Designing a minibinder for a DUF3024 protein

The target is a DUF3024 domain-containing protein from Acidimicrobiaceae.

Target sequence: MAVSEFELFKINRYCDQRVPTRARDQVRVESSVRGNTVTIVECRAPWRESLTEWTKHEVARLRVNVSTGKWSLFWRDRNNKWNPYDLVDAGTLDEMLAAIDEDVTCIFWG

Starting binder: GKVREIIIYEKKKNGKLDVKEILKKHGFSVIEEFMPNYYRAKDEKGNEARVFVDRSKDPEKPSQIQIIVEQ

Co-folded model of the target and the binder:
């Protein structure tokens, strides 16, 4: 398995801490895993009668290189394309999560 | 409770979107920005309002300020 159970647990714990408990009826942060890629997704509750489902907005993408064990971070531009986040080199998962959380360029959380 | 939905369409001015001022002009006082683009607010009657700001990535298109008033 490209992403370990422990690594996925870390990512999900980070996602959970992003949202104050009192706000979970209107916003949640989740992860979606596919192969060696984990996407952090911001989910918003339906906010008008015409909406029946939560909407999802992809915030950040994490990818592990199975040969090196190193993680890389990607951001989504205004054309909805994923680009390498150049402010952090490939490294540990903890380093990538810290970069997302610090968000010095305001591209992940705003 | 009853809910009331409000959408405000606003273009950035000089590359900025002054959310607190826009809300004030529409009768809302910001209580807290608890996450980027998420606000607790209240209307002039004291009803709590939930606010999400959906910022347009295209400078030529308006952003949406989405408000749910819980009455």
């Amino acid at each position: 398995m490209a992403v370990s159970e422990f690594e996925l647990f870390k990512i999900n714990r980070y996602c959970d801490q992003r949202v104050p408990t009192r706000a979970r009826d209107q916003v949640r942060v989740e992860s979606s895993v596919r192969g060696n890629t984990v996407t952090i997704v911001e989910c918003r509750a339906p906010w008008r009668e015409s909406l029946t489902e939560w909407t999802k907005h992809e915030v950040a993408r994490l990818r592990v290189n199975v040969s090196t064990g190193k993680w890389s971070l990607f951001w989504r531009d205004r054309n909805n394309k994923w680009n390498p986040y150049d402010l952090v080199d490939a490294g540990t998962l903890d380093e990538m999560l810290a970069a997302i959380d610090e968000d010095v360029t305001c591209i992940f959380w705003g | 409770g009853k809910v009331r939905e409000i959408i405000i369409y606003e273009k950035k001015k000089n590359g900025k979107l002054d959310v607190k001022e826009i809300l004030k002009k529409h009768g809302f006082s910001v209580i807290e920005e608890f996450m980027p683009n998420y606000y607790r607010a209240k209307d002039e009657k004291g009803n709590e309002a939930r606010v999400f700001v959906d910022r347009s990535k295209d400078p030529e298109k308006p952003s949406q300020i989405q408000i749910i008033v819980e009455q």

All structures and binding effects described here are computed, and none has been measured.

1. What happens when the binder takes the swaps F34->T and Q66->W together? The pair is expected to hurt badly, and no reliable pose emerges. In the parent sequence, here the starting binder, F34 rests against target A23, while Q66 packs against and hydrogen-bonds to target W47. Threonine offers less nonpolar surface than phenylalanine, and tryptophan is much bulkier than glutamine, so either swap could spoil the fit.

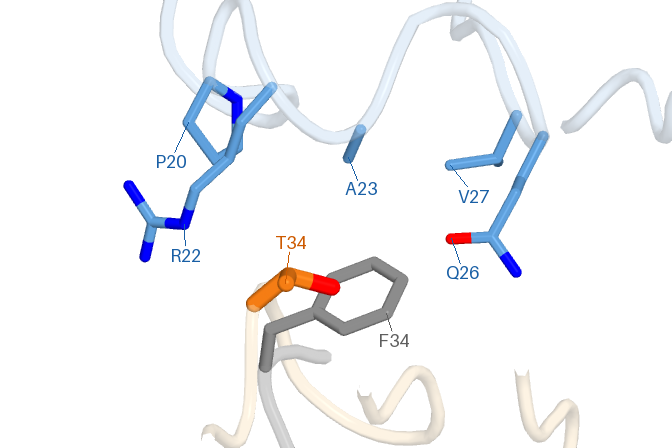
F34->T near target R22, A23 and Q26, with the old side chain in gray, the new one in orange and target residues in blue. The close-ups each come from a single predicted structure, whose polar contacts are dashed; the text follows the consensus of the predictions, so the two can differ.

2. How does R50->Y fare on its own? It ranks far lower than the parent sequence. Binder R50 lies against target Q26, but with tyrosine there the complex cannot be modelled with confidence. Arginine's long, flexible chain and polar tip probably suit this glutamine better than a rigid ring does.

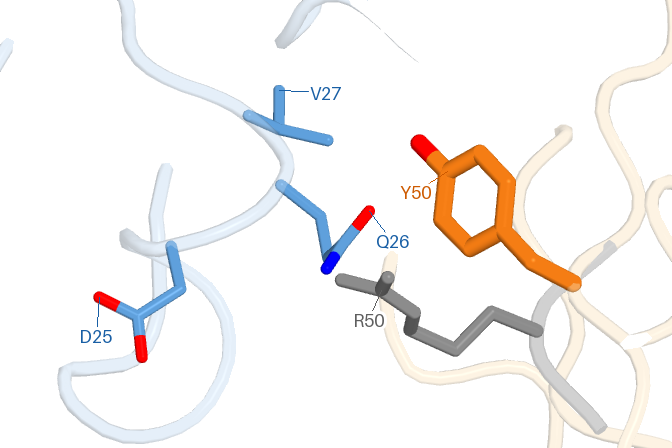
R50->Y beside target D25, Q26 and V27.

3. What about M35->R with Y38->F? These swaps are expected to hurt greatly, leaving the binder's placement uncertain. Its M35 sits on a nonpolar patch formed by target V19, P20 and V27, probably a poor home for a charge. Its Y38 packs against target V27, E42 and R44 and hydrogen-bonds to the last two, which phenylalanine's side chain cannot do. The two effects cannot be separated.

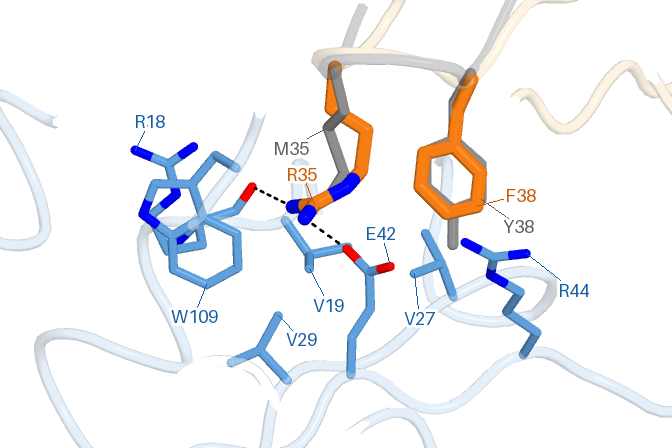
M35->R and Y38->F among target V19, V27, E42 and R44.

4. Suppose the binder has leucine at both 35 and 66, through M35->L and Q66->L? The variant ranks far lower and has no trustworthy pose. Leucine keeps position 35 nonpolar, but its branched shape may fit target V19, P20 and V27 less well than flexible methionine. At 66, it lacks the amide with which glutamine can hydrogen-bond to target W47. Either change could be responsible.

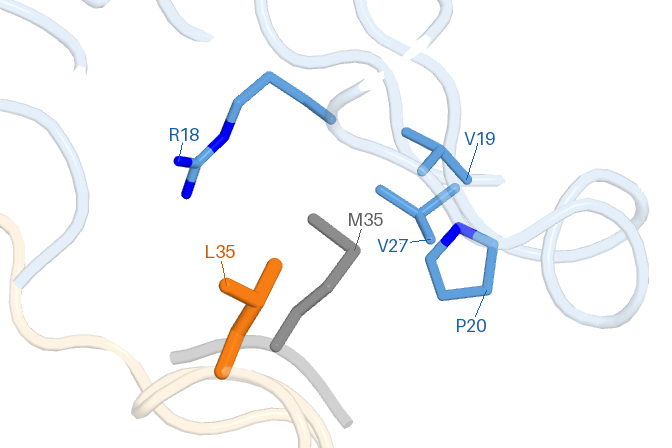
M35->L near target V19, P20 and V27, with the variant laid onto the earlier design's pose.

5. What does E32->S do? This single swap is expected to hurt severely. Binder E32 forms a salt bridge with target R22, and with serine in its place no dependable pose is found. Serine is short and uncharged, so the result suggests that this charge pair helps anchor the binder.

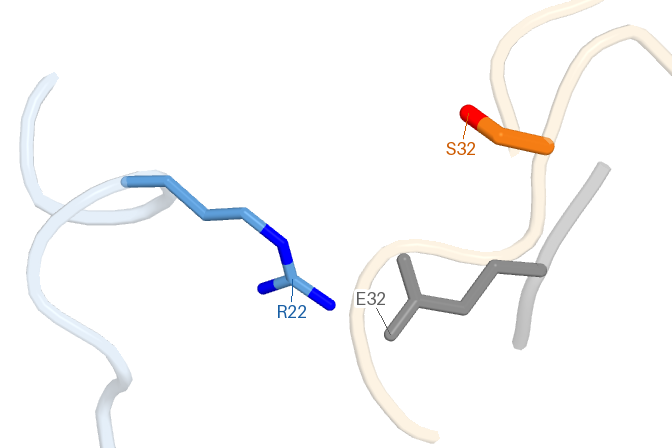
E32->S beside target R22.

6. How does the loop swap P59->I compare? It ranks higher and becomes the parent sequence. Both proline and isoleucine only graze target R78. The contacts change elsewhere, at target W47, where binder V3 starts to pack and Q66 stops. Removing proline's backbone constraint may let the binder settle differently, but the local contacts do not explain the gain.

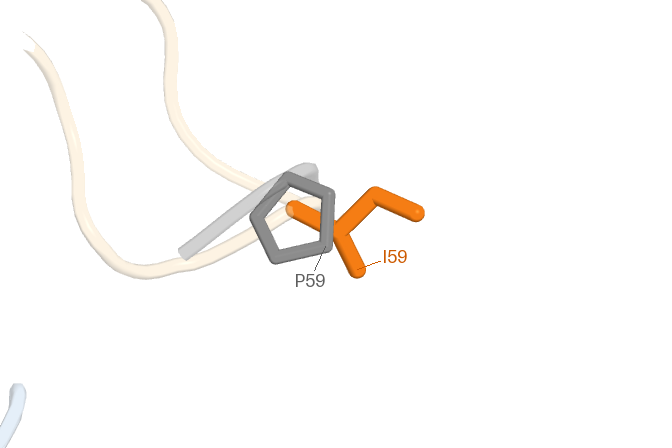
P59->I, with the old binder laid onto the new pose and no target residue close enough to be drawn.

7. What follows from adding E33->V and V69->I? Together they are expected to help, and both are carried forward. Neither strand position holds a steady contact with the target, before or after. However, binder F34 gains packing against target R22, and Y38 gains target A23 and Q26 while giving up its contact with E42 and its hydrogen bond to R44. Valine and isoleucine both favor strands, so the benefit may come through the binder's own structure, though neither swap can take the credit alone.

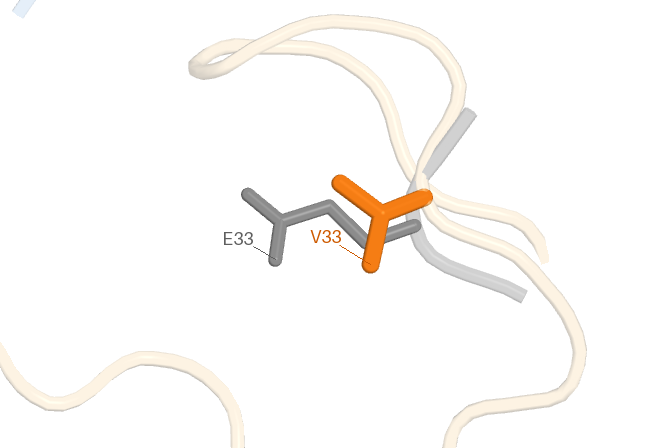
E33->V, with no target residue near enough to be drawn.

8. Where do Y38->F and R55->A leave the design? They put it far lower in the ranking. Phenylalanine keeps tyrosine's packing against target A23, Q26 and V27, while alanine loses arginine's light touch on target W109 and G110. The backbone hydrogen bond from binder V53 to target R44 also disappears. Y38->F has now appeared in two poor variants, but never alone, so the importance of the hydroxyl remains uncertain.

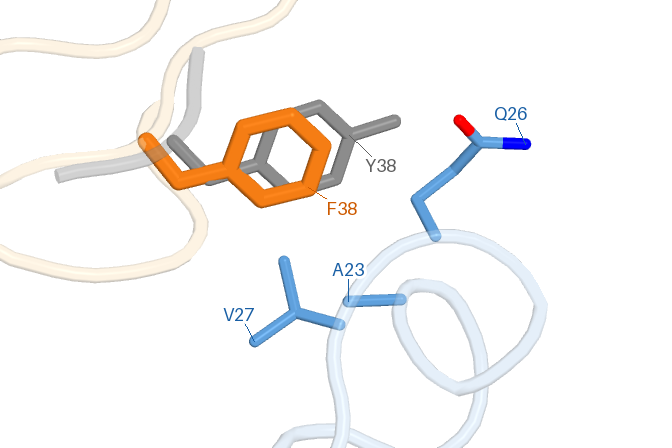
Y38->F beside target A23, Q26 and V27.

9. What is the effect of Y39->R? It is expected to help, and it joins the parent sequence. Neither residue makes lasting contact with the target, so the contacts offer no explanation. Neighboring side chains in a strand usually point opposite ways, and position 39 may act through the binder's fold or surface while Y38 faces the target.

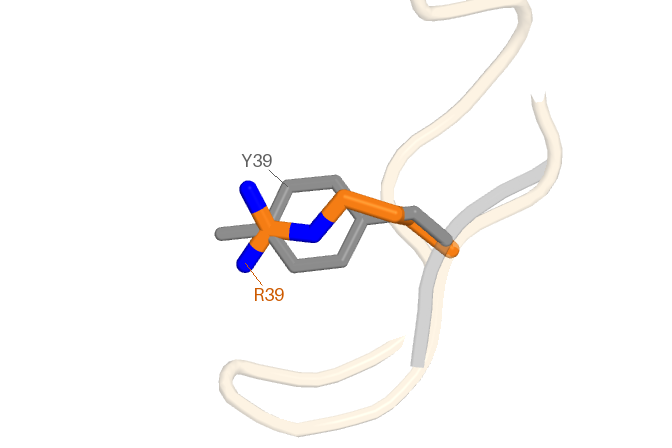
Y39->R, with no target residue within drawing distance.

10. How do N37->R and V53->Y perform together? They rank far lower, with no convincing model of the complex. Binder N37 only brushes target E42, R44 and W109, and an arginine there might pair with E42 but could also be repelled by R44. Binder V53 hydrogen-bonds to target R44 through its backbone. Tyrosine has the same backbone groups, but its bulk might displace the strand.

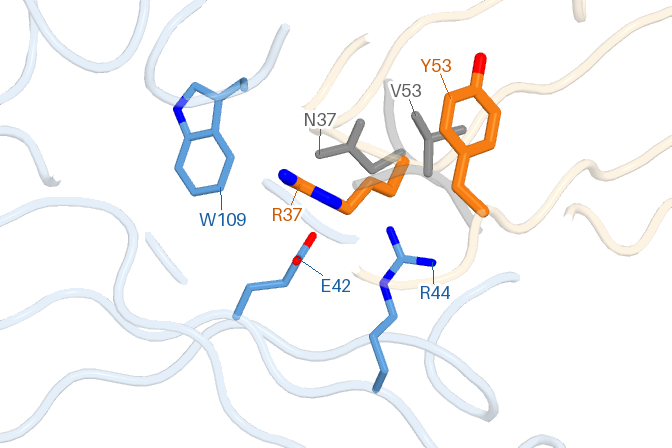
N37->R and V53->Y near target E42, R44 and W109.

11. What comes of D54->S with K57->M? The combination is expected to hurt a great deal. Binder D54 makes a salt bridge with target R44 and a hydrogen bond to target H57, whereas serine manages only a hydrogen bond to R44. Binder K57 lies along target W75, R76 and R78 and hydrogen-bonds to the backbone of R76. Methionine, which has no amino group, packs against target I107 instead. Both lost charges plausibly matter, but this round does not separate them.

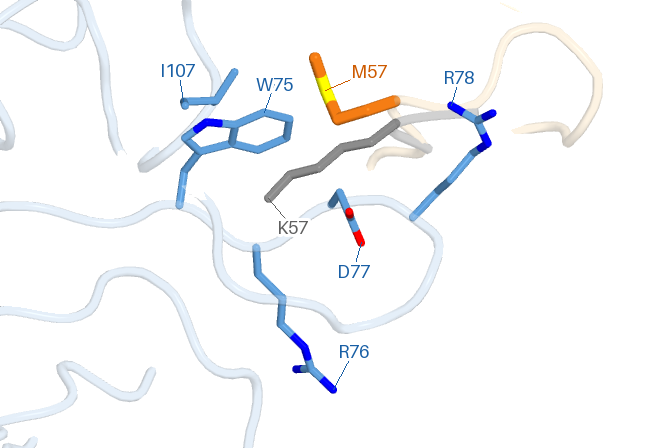
K57->M near target W75, R76, R78 and I107.

12. How does the binder respond to Q66->E? It ranks far lower, and its pose becomes unreliable. By now binder Q66 makes only glancing contact with target W47, so lost packing hardly explains the drop. Glutamate is nearly the same shape, which points to the new charge or the missing amide. Tryptophan and leucine also appeared here in poor variants, so glutamine itself may be what this site prefers.

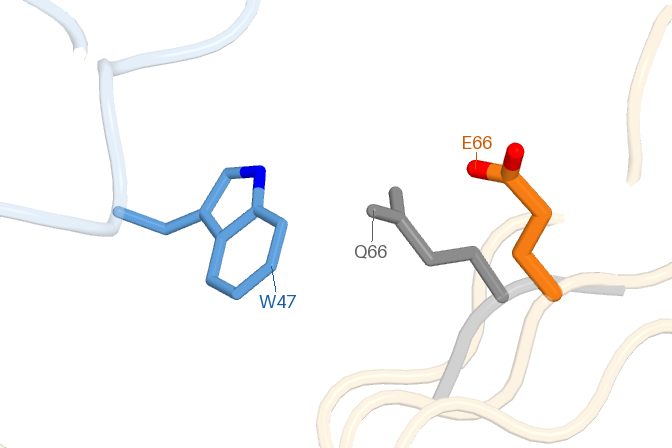
Q66->E beside target W47, with the variant laid onto the earlier design's pose.

13. What if E32->L is combined with F52->A? The swaps are expected to hurt heavily. Leucine still touches target R22 but cannot form the salt bridge, as was true of serine in round 5. Alanine at 52 keeps contact with target R44 but no longer reaches V27. Around them, binder F34 moves from target R22 toward Q26 and V27, M35 trades target V19 for W109, and Y38 leaves target A23. Losing the charge, the ring or both seems to unsettle the whole patch.

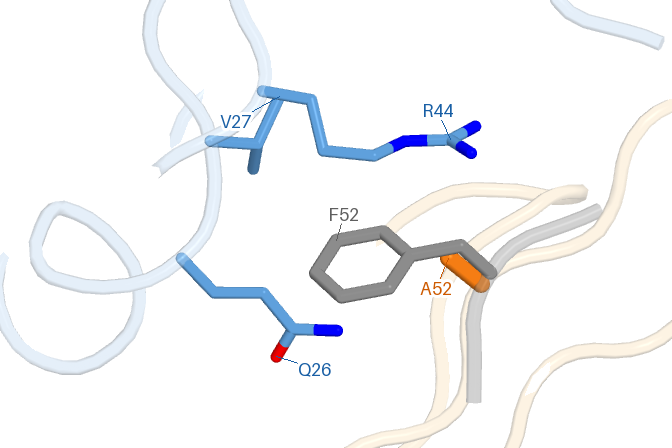
F52->A near target Q26, V27 and R44.

14. What is the result of V3->I? It ranks about level with the parent sequence, which stays as it is. Both side chains pack against target W47. They are similarly branched and nonpolar, and isoleucine's extra carbon apparently adds little against the tryptophan ring.

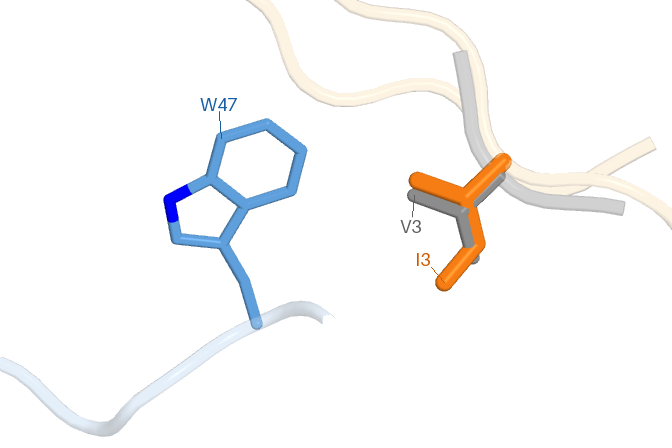
V3->I beside target W47.

15. How do N37->Y and D54->G work out? They rank far lower and yield no credible pose. Glycine removes the side chain that links binder position 54 to target R44 and H57, and it may also loosen the strand. Tyrosine adds bulk at 37, where asparagine sits just at the edge of contact. Either could account for the result.

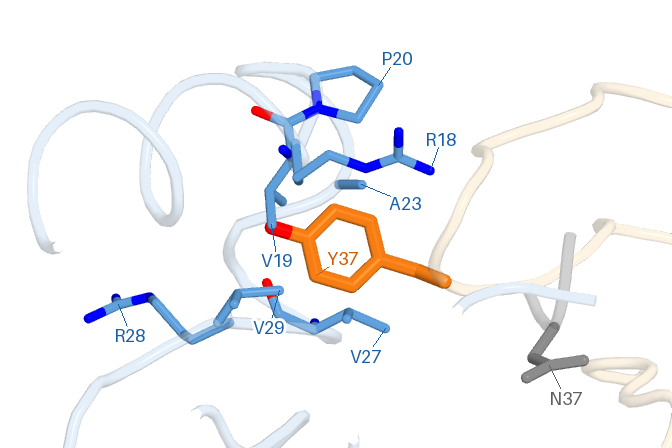
N37->Y near target V19, P20, A23 and V27, with the variant laid onto the earlier design's pose.

16. What happens with F34->I and F52->E? A large loss in binding is expected, and the pose shifts. Binder F34 covers target P20, R22 and A23, whereas isoleucine lands on Q26 and V27. Glutamate at 52 forms a salt bridge with target R44 in place of the ring's packing against V27 and R44. Binder V3 and E5 both leave target W47, and M35 leaves target V19. New contacts, including a backbone hydrogen bond from binder V33 to target R22, apparently do not make up for the lost packing.

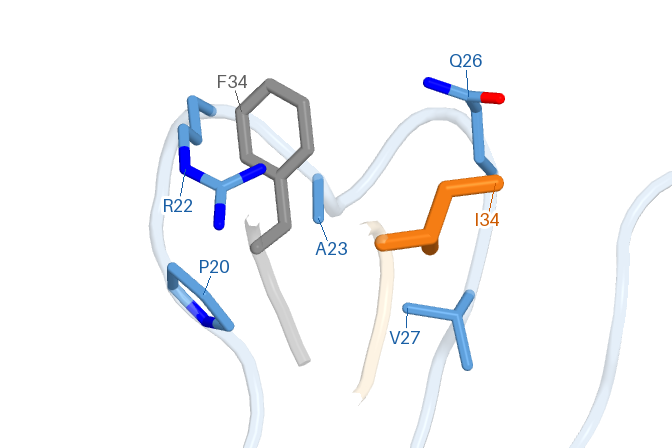
F34->I near target P20, R22, A23, Q26 and V27.

17. How does the design fare with P36->D and K42->V? It ranks far lower. Binder P36 packs against target W109, but aspartate only skims W109 and G110, and binder position 42 has no steady contact either way. Binder N37 gains a hydrogen bond to target E42, K57 moves from target R78 to I107, and V53 loses its backbone bond to target R44. Proline's rigid, nonpolar ring probably suits the tryptophan better than a carboxylate does, though K42->V may contribute.

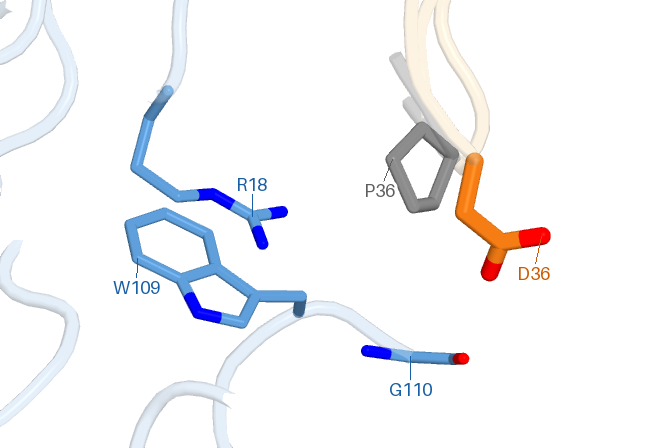
P36->D near target R18, W109 and G110.

The best design comes from round 9 and carries P59->I, E33->V, V69->I and Y39->R. It ranks far higher than the starting binder, and its interface is predicted with confidence.

Final binder: GKVREIIIYEKKKNGKLDVKEILKKHGFSVIEVFMPNYRRAKDEKGNEARVFVDRSKDIEKPSQIQIIIEQ

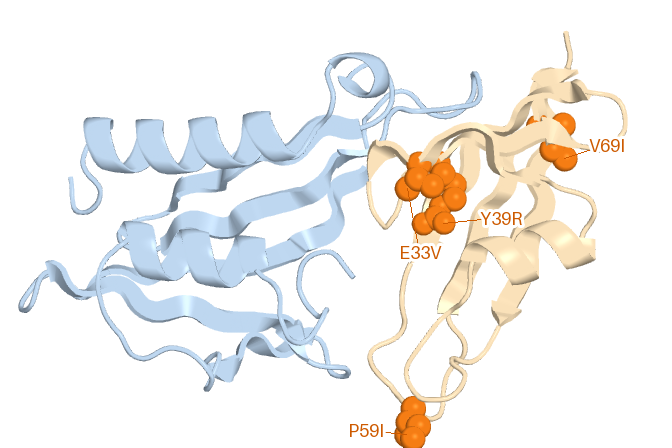
The final complex, with the target in pale blue, the binder in pale orange and side chains that differ from the start as orange spheres.

The predictions favor a binder that covers target V19, P20, A23 and V27 with large nonpolar or aromatic side chains, supplied here by F34, M35, Y38 and F52. They also favor proline at binder position 36 against target W109, and packing against target W47 from V3, E5 and I68, with isoleucine serving about equally well at 3.

Around that packing, the modelled interface calls for acids at binder positions 32 and 54 to pair with target R22 and R44. It also uses binder R50 against target Q26, K57 along target W75, R76 and R78, and the backbone of V53 bonded to target R44. The evidence is clearest for keeping binder E32, R50 and Q66, where single swaps are expected to hurt badly, while most other preferences rest on paired swaps.

The predictions argue against removing those charges, shrinking the aromatic rings, adding bulk at binder position 37 or placing charge against the nonpolar patch. All the predicted gains come from positions with little or no target contact, so the favored approach is to preserve the contacting side chains and vary the structure that supports them.